# Fitting a minibinder to an Imm63 family immunity protein

A phenylalanine projects from a helix in the middle of this binding site, surrounded by other nonpolar side chains and, farther out, by charged ones. It belongs to the target, an Imm63 family immunity protein from Ottowia, and the sequence used here may be just one domain.

Target sequence: MNIDQIRQQIKAYGAMIDAPPQMLTVFDQPQGDGTPFVVVEEDDYRYIVEERGMIFEERKTKDVNLLMYWLMNIIIFKMACCYELANRESQRDPRRIIFAKELELFGIINKSWHQLKKSELDEILKNNPFDDEAMKRRLMR

Starting minibinder, 65 residues: MRRRRRKARDFLDILLDLWEELIELLKEFEKRTKDPKERKKEEKRMNRLFGRFLRLFDNLEKKKR

Backbone model:
């Protein structure tokens, strides 16, 4: 796929989950603020996170579906965070709402991405379980 | 004595610190932004915080191995 085909597909995925259109821009140049940009090469796709001239992350794949998962991941994460802020449950770990919303949104797009995200979140929770007591202690500060 | 304070709860405390910063930025963004120049500055700050937040989760996933 070329960059324009990728952009069209991301817009289609965004429409499925009612994403704000301004979140759906796929950049091909660094933005300086941690927003990822994409480099389409002959055989590979590169996904680059850059902040003020420093590269914090670079991912490379031949699989355009994995590239689109990475691109949708930050969009869905932002949507899940905004959802949590609008639906906060006091004294509870905010990851409960964030992770549940991420799984919901990925699941609307396709089953494979839902399963991939669930596996990633289960791995996080294995070593860092939800902790409502930590949230309660912070509120008492 | 005070150096003992950075103990084993650091992940969730770091996550909640980042989350509180993001909350405050989003509240300020809703309140103050009619100036396009200021709006763009706040968007860049929010993008940086979202990026740090997301990278925190990615790092935790990778450390499992």
């Amino acid at each position: 796929m070329n960059i324009d085909q990728i952009r069209q597909q991301i817009k289609a995925y965004g429409a499925m989950i009612d994403a704000p259109p301004q979140m759906l821009t796929v950049f091909d140049q660094p933005q300086g603020d941690g927003t990822p940009f994409v480099v389409v090469e002959e055989d590979d796709y590169r996904y680059i996170v850059e902040e003020r001239g420093m590269i914090f992350e670079e991912r490379k794949t031949k699989d355009v579906n994995l590239l689109m998962y990475w691109l949708m991941n930050i969009i869905i994460f932002k949507m899940a965070c905004c959802y949590e802020l609008a639906n906060r449950e006091s004294q509870r770990d905010p990851r409960r709402i964030i992770f549940a919303k991420e799984l919901e949104l990925f699941g609307i797009i396709n089953k494979s991405w839902h399963q991939l995200k669930k596996s990633e979140l289960d791995e996080i929770l294995k070593n860092n379980p939800f902790d409502d007591e930590a949230m309660k202690r912070r509120l008492m500060r | 004595m005070r150096r003992r304070r950075r103990k084993a709860r650091d992940f969730l405390d770091i996550l909640l610190d980042l989350w509180e910063e993001l909350i405050e930025l989003l509240k300020e963004f809703e309140k103050r932004t009619k100036d396009p120049k200021e709006r763009k500055k706040e968007e860049k700050r929010m993008n940086r915080l979202f990026g740090r937040f997301l990278r925190l989760f990615d790092n935790l996933e990778k450390k499992k191995r």

All structures and effects on binding described here are computed, and would take experiments to confirm. The binder meets the target mainly through its second and third helices, with the third lying across that phenylalanine, F77. Each design adds edits to the binder of the best design so far and is compared with it.

## Along the two contact helices

The first design combines L12→V, L16→D and R48→Y. L12 rests on the target's D131 and A134, L16 on its P94, M135 and R138, and R48 on its D33 and E51, with a backbone hydrogen bond to D33. Predicted affinity falls, and the start is retained. No reliable pose emerges. Burying an aspartate against proline and methionine could be costly, but the edits cannot be separated.

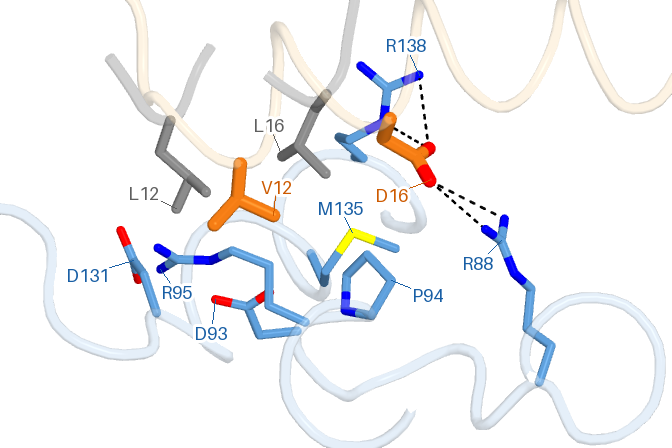
L12→V and L16→D near the target's P94, D131, M135 and R138, with old side chains in gray, new ones in orange and target residues in blue. Throughout, dashed lines are the polar contacts of just the one model drawn; some don't hold up in repeat predictions, and the text doesn't count them.

Next come W19→R and L54→R. W19 lies against the target's C81, E84, L85, P94 and I98 and hydrogen-bonds to E84, while L54 touches its I74 and F77. This design ranks better, and both edits carry forward. R19 forms a salt bridge with E84, despite the target's nearby R88. R54 keeps the leucine's contacts and pairs with the target's E57. Arginine probably suits such borders because its stem covers nonpolar surface while its tip reaches an acid.

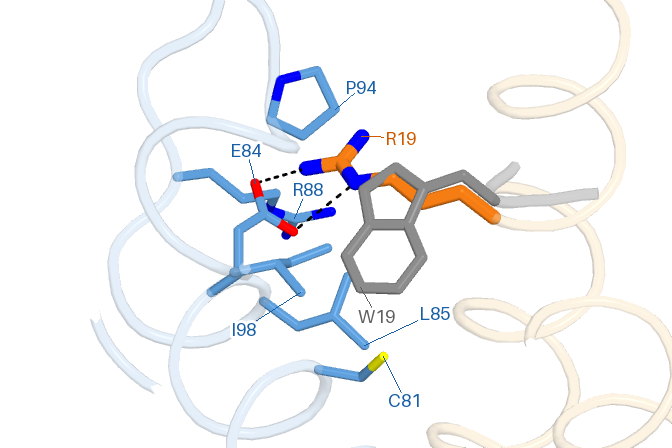
W19→R among the target's C81, E84, L85, R88, P94 and I98.

E61→R replaces a glutamate just past the third helix, close to the target's like-charged E120. Predicted affinity holds about level, so E61 stays. The arginine bridges to E120 but also approaches the target's R59, perhaps trading one repulsion for another.

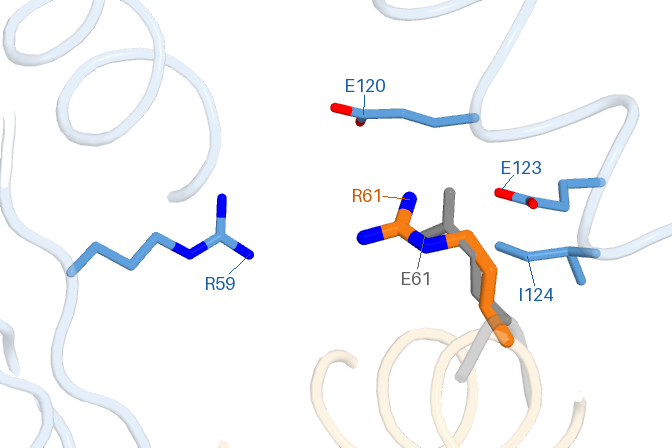
E61→R beside the target's R59, E120, E123 and I124.

N47→K and F57→E both alter the third helix. N47 hydrogen-bonds to the target's D33, T35 and K78, and F57 nestles among its F77, R95, F99 and I124. The design ranks far worse and is dropped. Its placement is uncertain, but either edit is a plausible cause: one brings lysine toward lysine, and the other puts a charge into an aromatic pocket.

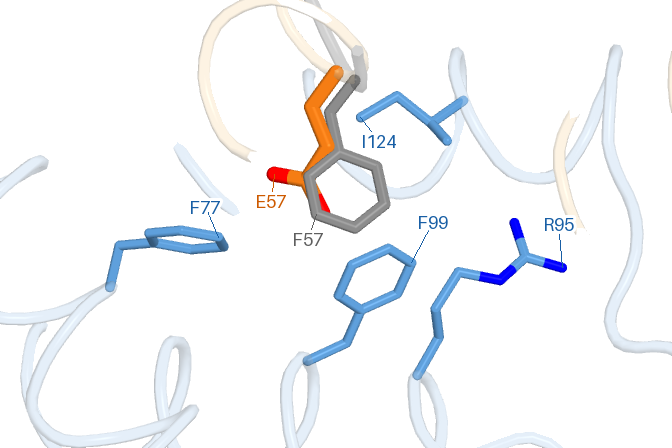
F57→E with the target's F77, R95, F99 and I124.

On the second helix, L12→K and I23→E change residues that touch the target's D131 and A134, and its L85, respectively. Predicted affinity rises, making this the best design so far. Those contacts survive, while K12 adds a salt bridge to D131 and E23 one to the target's R88. Either may help by adding a complementary charge without giving up packing.

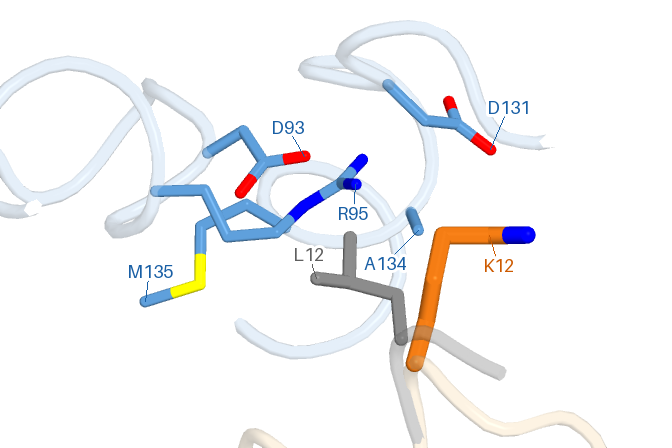
L12→K near the target's R95, D131, A134 and M135.

## The tail and the flanks of the site

K62→I changes a tail residue with no lasting target contact. It ranks worse and is set aside. The isoleucine finds no partner either, and the binder's L60 slips off the target's I124, so any effect seems indirect.

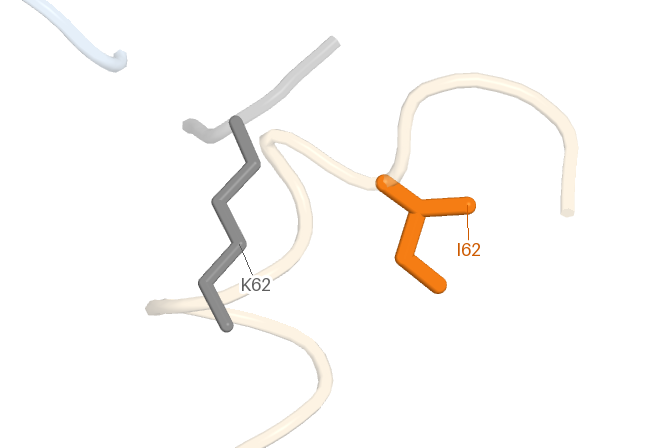
K62→I, with the old binder laid onto the new pose and no target residue close enough to draw.

The next design pairs F11→Y with L22→F. F11 sits against the target's R95 and N128, and L22 against its L85. Predicted affinity falls sharply, and neither edit is kept. Y11 loses R95, while F22 additionally reaches the target's C81 and C82. The extra bulk may disturb the fit, and more contacts need not mean a better design.

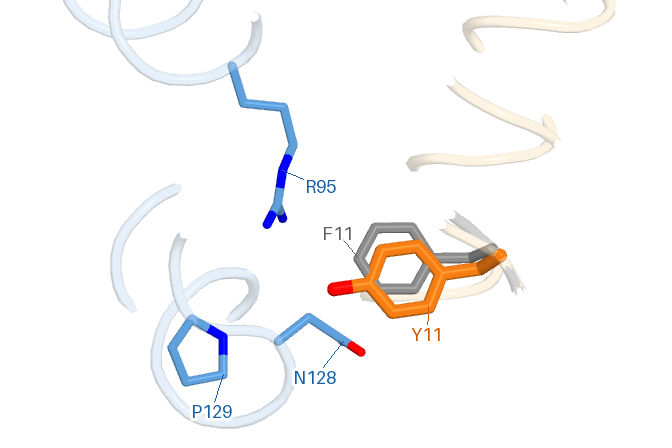
F11→Y beside the target's R95, N128 and P129.

F50→L shrinks a ring resting on the target's K78 and C81, while R55→E reverses a charge that pairs with its E51 and lies over its F56. The result ranks far worse and is discarded. With no dependable pose, reduced packing and repulsion from E51 are only candidate explanations.

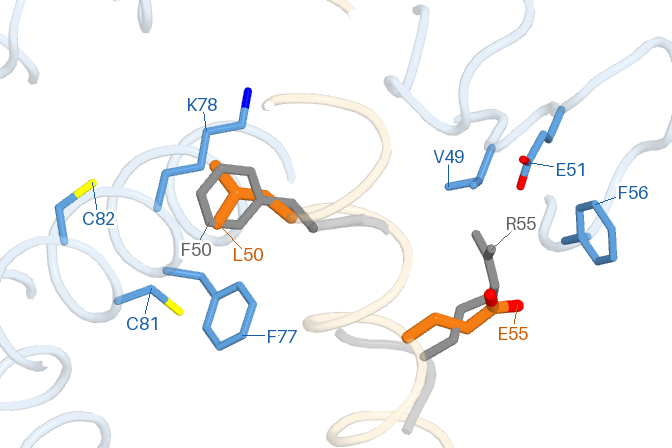
F50→L and R55→E with the target's E51, F56, F77, K78 and C81.

K44→F and E61→D lie at opposite ends of the third helix. K44 forms a salt bridge with the target's D33 and a hydrogen bond to its Q31 backbone. E61 now touches the target's E120, E123 and I124. Predicted affinity falls a long way, so both edits are left behind. F44 meets the target's G32, D33 and R52 but cannot make the lysine's polar bonds, and the shorter D61 only grazes E123. Both losses could matter.

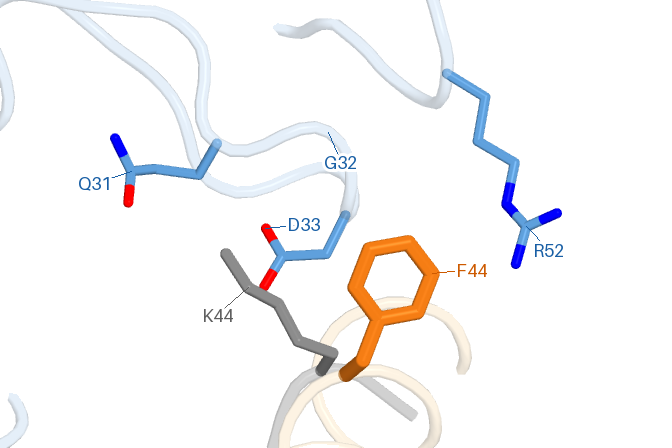
K44→F against the target's Q31, G32, D33 and R52.

E61→R returns, this time with K12 and E23 present, replacing the glutamate that lies on the target's E120, E123 and I124. It ranks better and is adopted. R61 keeps that packing and bridges to E123, though it remains near the target's R59. A positive charge makes sense beside these acids, but the contacts do not clearly explain why the same edit was neutral earlier.

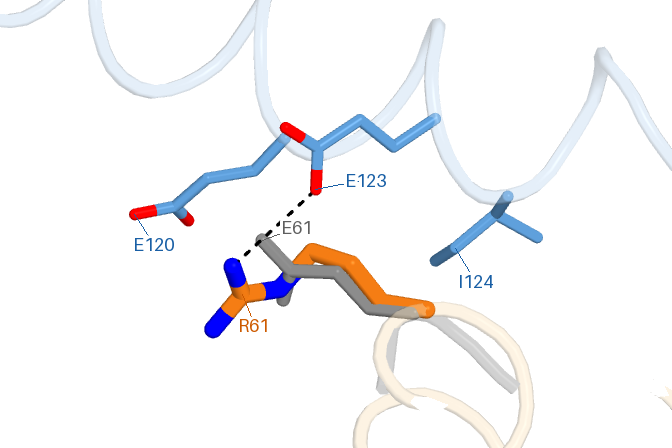
E61→R alongside the target's E120, E123 and I124.

R54→V shortens the side chain spanning the target's I74, F77 and E57. Predicted affinity falls, and the arginine stays. Valine reaches only F77. Because this edit stands alone, it suggests that the lost reach, to I74 and the E57 salt bridge, matters.

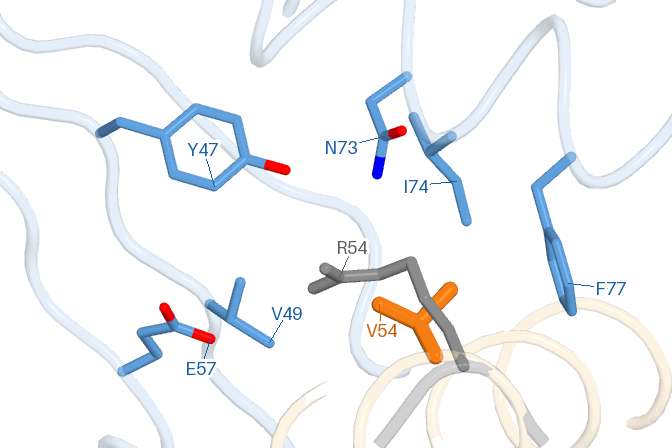
R54→V near the target's E57, I74 and F77.

## The binder's N-terminus and the central face

M1→Q and R6→Q affect residues with no persistent target contact. The ranking is essentially unchanged, and the edits are not taken up. Neither glutamine engages the target, which probably explains why.

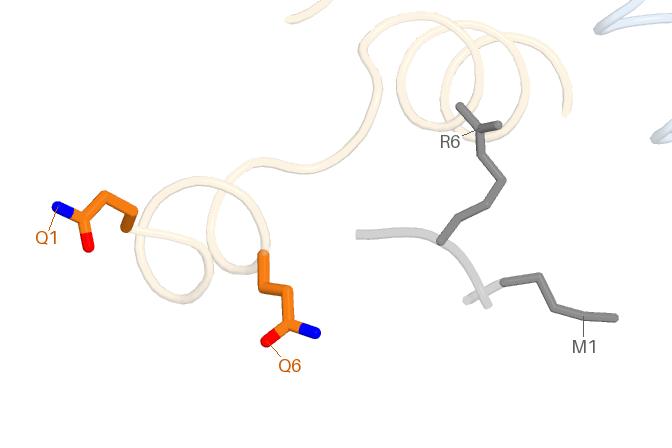
M1→Q and R6→Q, with the old binder laid onto the new pose and no target residue near enough to show.

F11→L and E20→R follow. F11 still touches the target's R95 and N128, and E20 forms a salt bridge with its R138. This design ranks far worse and goes no further. L11 loses R95, as tyrosine did, and R20 faces R138 with a like charge. Either could account for the drop.

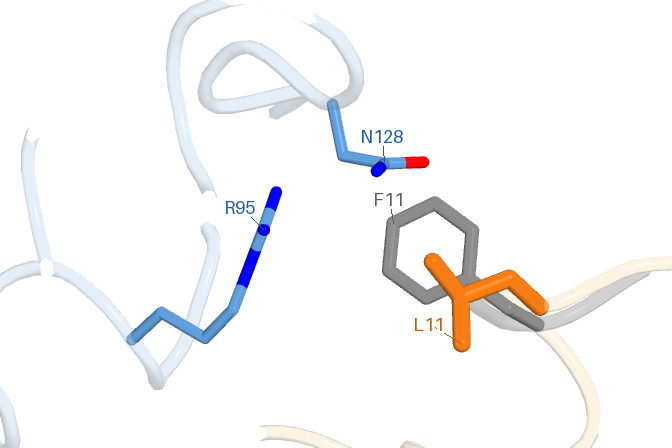
F11→L next to the target's R95 and N128.

Another design joins R19→M, F50→L and L60→V. R19 pairs with the target's E84 and touches its R88 and P94, F50 lies on its K78 and C81, and L60 on its I124. Predicted affinity falls steeply, leaving the best design so far in place. M19 settles on the target's P94 and I98 without the salt bridge, and the binder's R61 loses its own bridge to E123. L50 and V60 keep their predecessors' partners, so the lost charge pairs are suspects, though no edit is isolated.

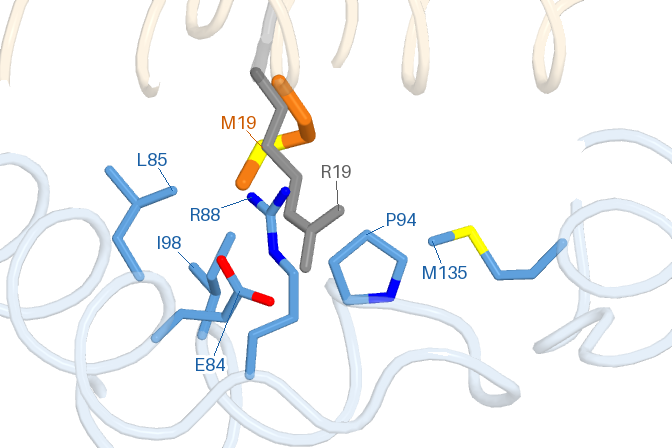
R19→M among the target's E84, L85, R88, P94 and I98.

L15→F and F53→I are then combined with K62→I. L15 touches the target's P94 and R95, F53 its F77, C81 and I98, and K62 nothing consistently. Predicted affinity rises, and all three edits carry forward. F15 extends to I98, I53 keeps only F77, and I62 now meets the target's N127. The ring at 15 may fill space vacated at 53. Since K62→I ranked worse alone, it may depend on these companions or simply be carried by them.

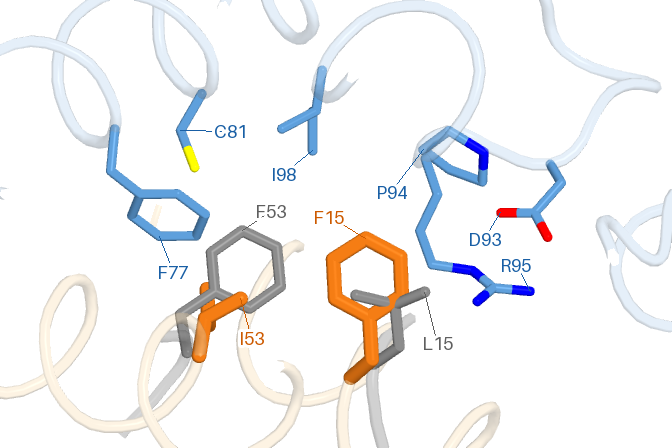
L15→F and F53→I around the target's F77, C81, P94, R95 and I98.

D13→F replaces a residue that only brushes the target's R138, and L60→N one that lies against its I124 and N128. The pair ranks worse and is not retained. F13 still scarcely meets R138, while N60 hydrogen-bonds to the target's N127 and N128 but leaves I124. The new bonds may not repay the lost nonpolar contact.

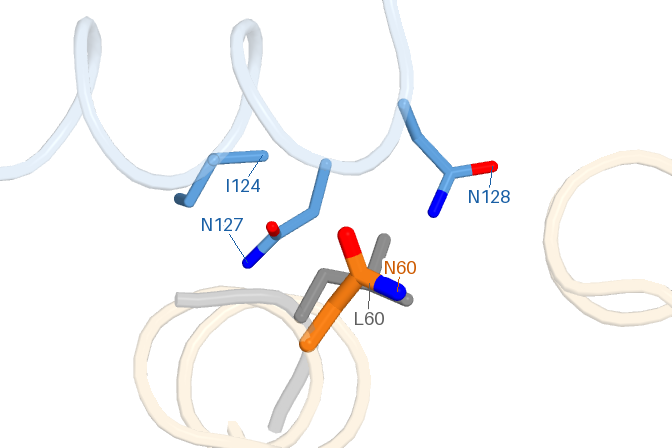
L60→N beside the target's I124, N127 and N128.

## The interface as a whole

The best design overall carries L12→K, L15→F, W19→R, I23→E, F53→I, L54→R, E61→R and K62→I. It ranks far better than the start, and its interface is predicted with confidence.

Final sequence: MRRRRRKARDFKDIFLDLREELEELLKEFEKRTKDPKERKKEEKRMNRLFGRIRRLFDNLRIKKR

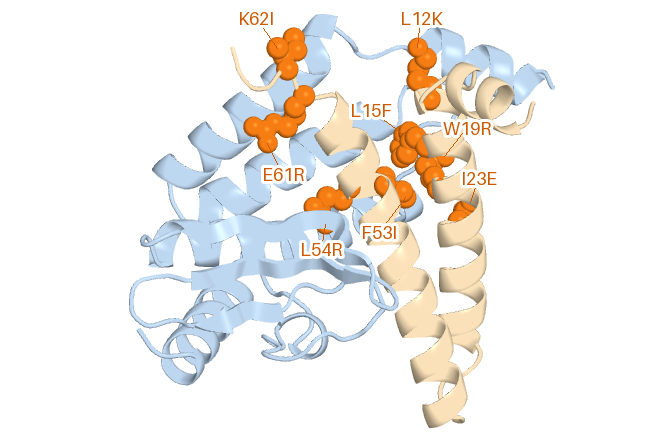
The whole final complex, with the target in pale blue, the binder in pale orange and side chains that differ from the start as orange spheres.

The predictions favor a nonpolar center. The binder's F50, I53 and F57 cover the target helix bearing F77 and C81, its F11, F15 and L16 gather around the target's P94 and R95, and its L60 covers the target's I124.

At the rim, they favor long side chains that complement the local charge. The binder's K12, R19, K44, R54, R55 and R61 meet the target's D131, E84, D33, E57, E51 and E123, respectively. Its D17 and E20 answer the target's R138, E23 answers R88, and N47 supplies hydrogen bonds near D33.

The predictions argue against charges at binder positions 16 and 57, against reversing or removing established salt bridges, and against replacing F11, F50, N47 or L60 with the alternatives tried. Most of these cautions come from combined edits, so they are less certain than the single-edit preference for arginine over valine at position 54.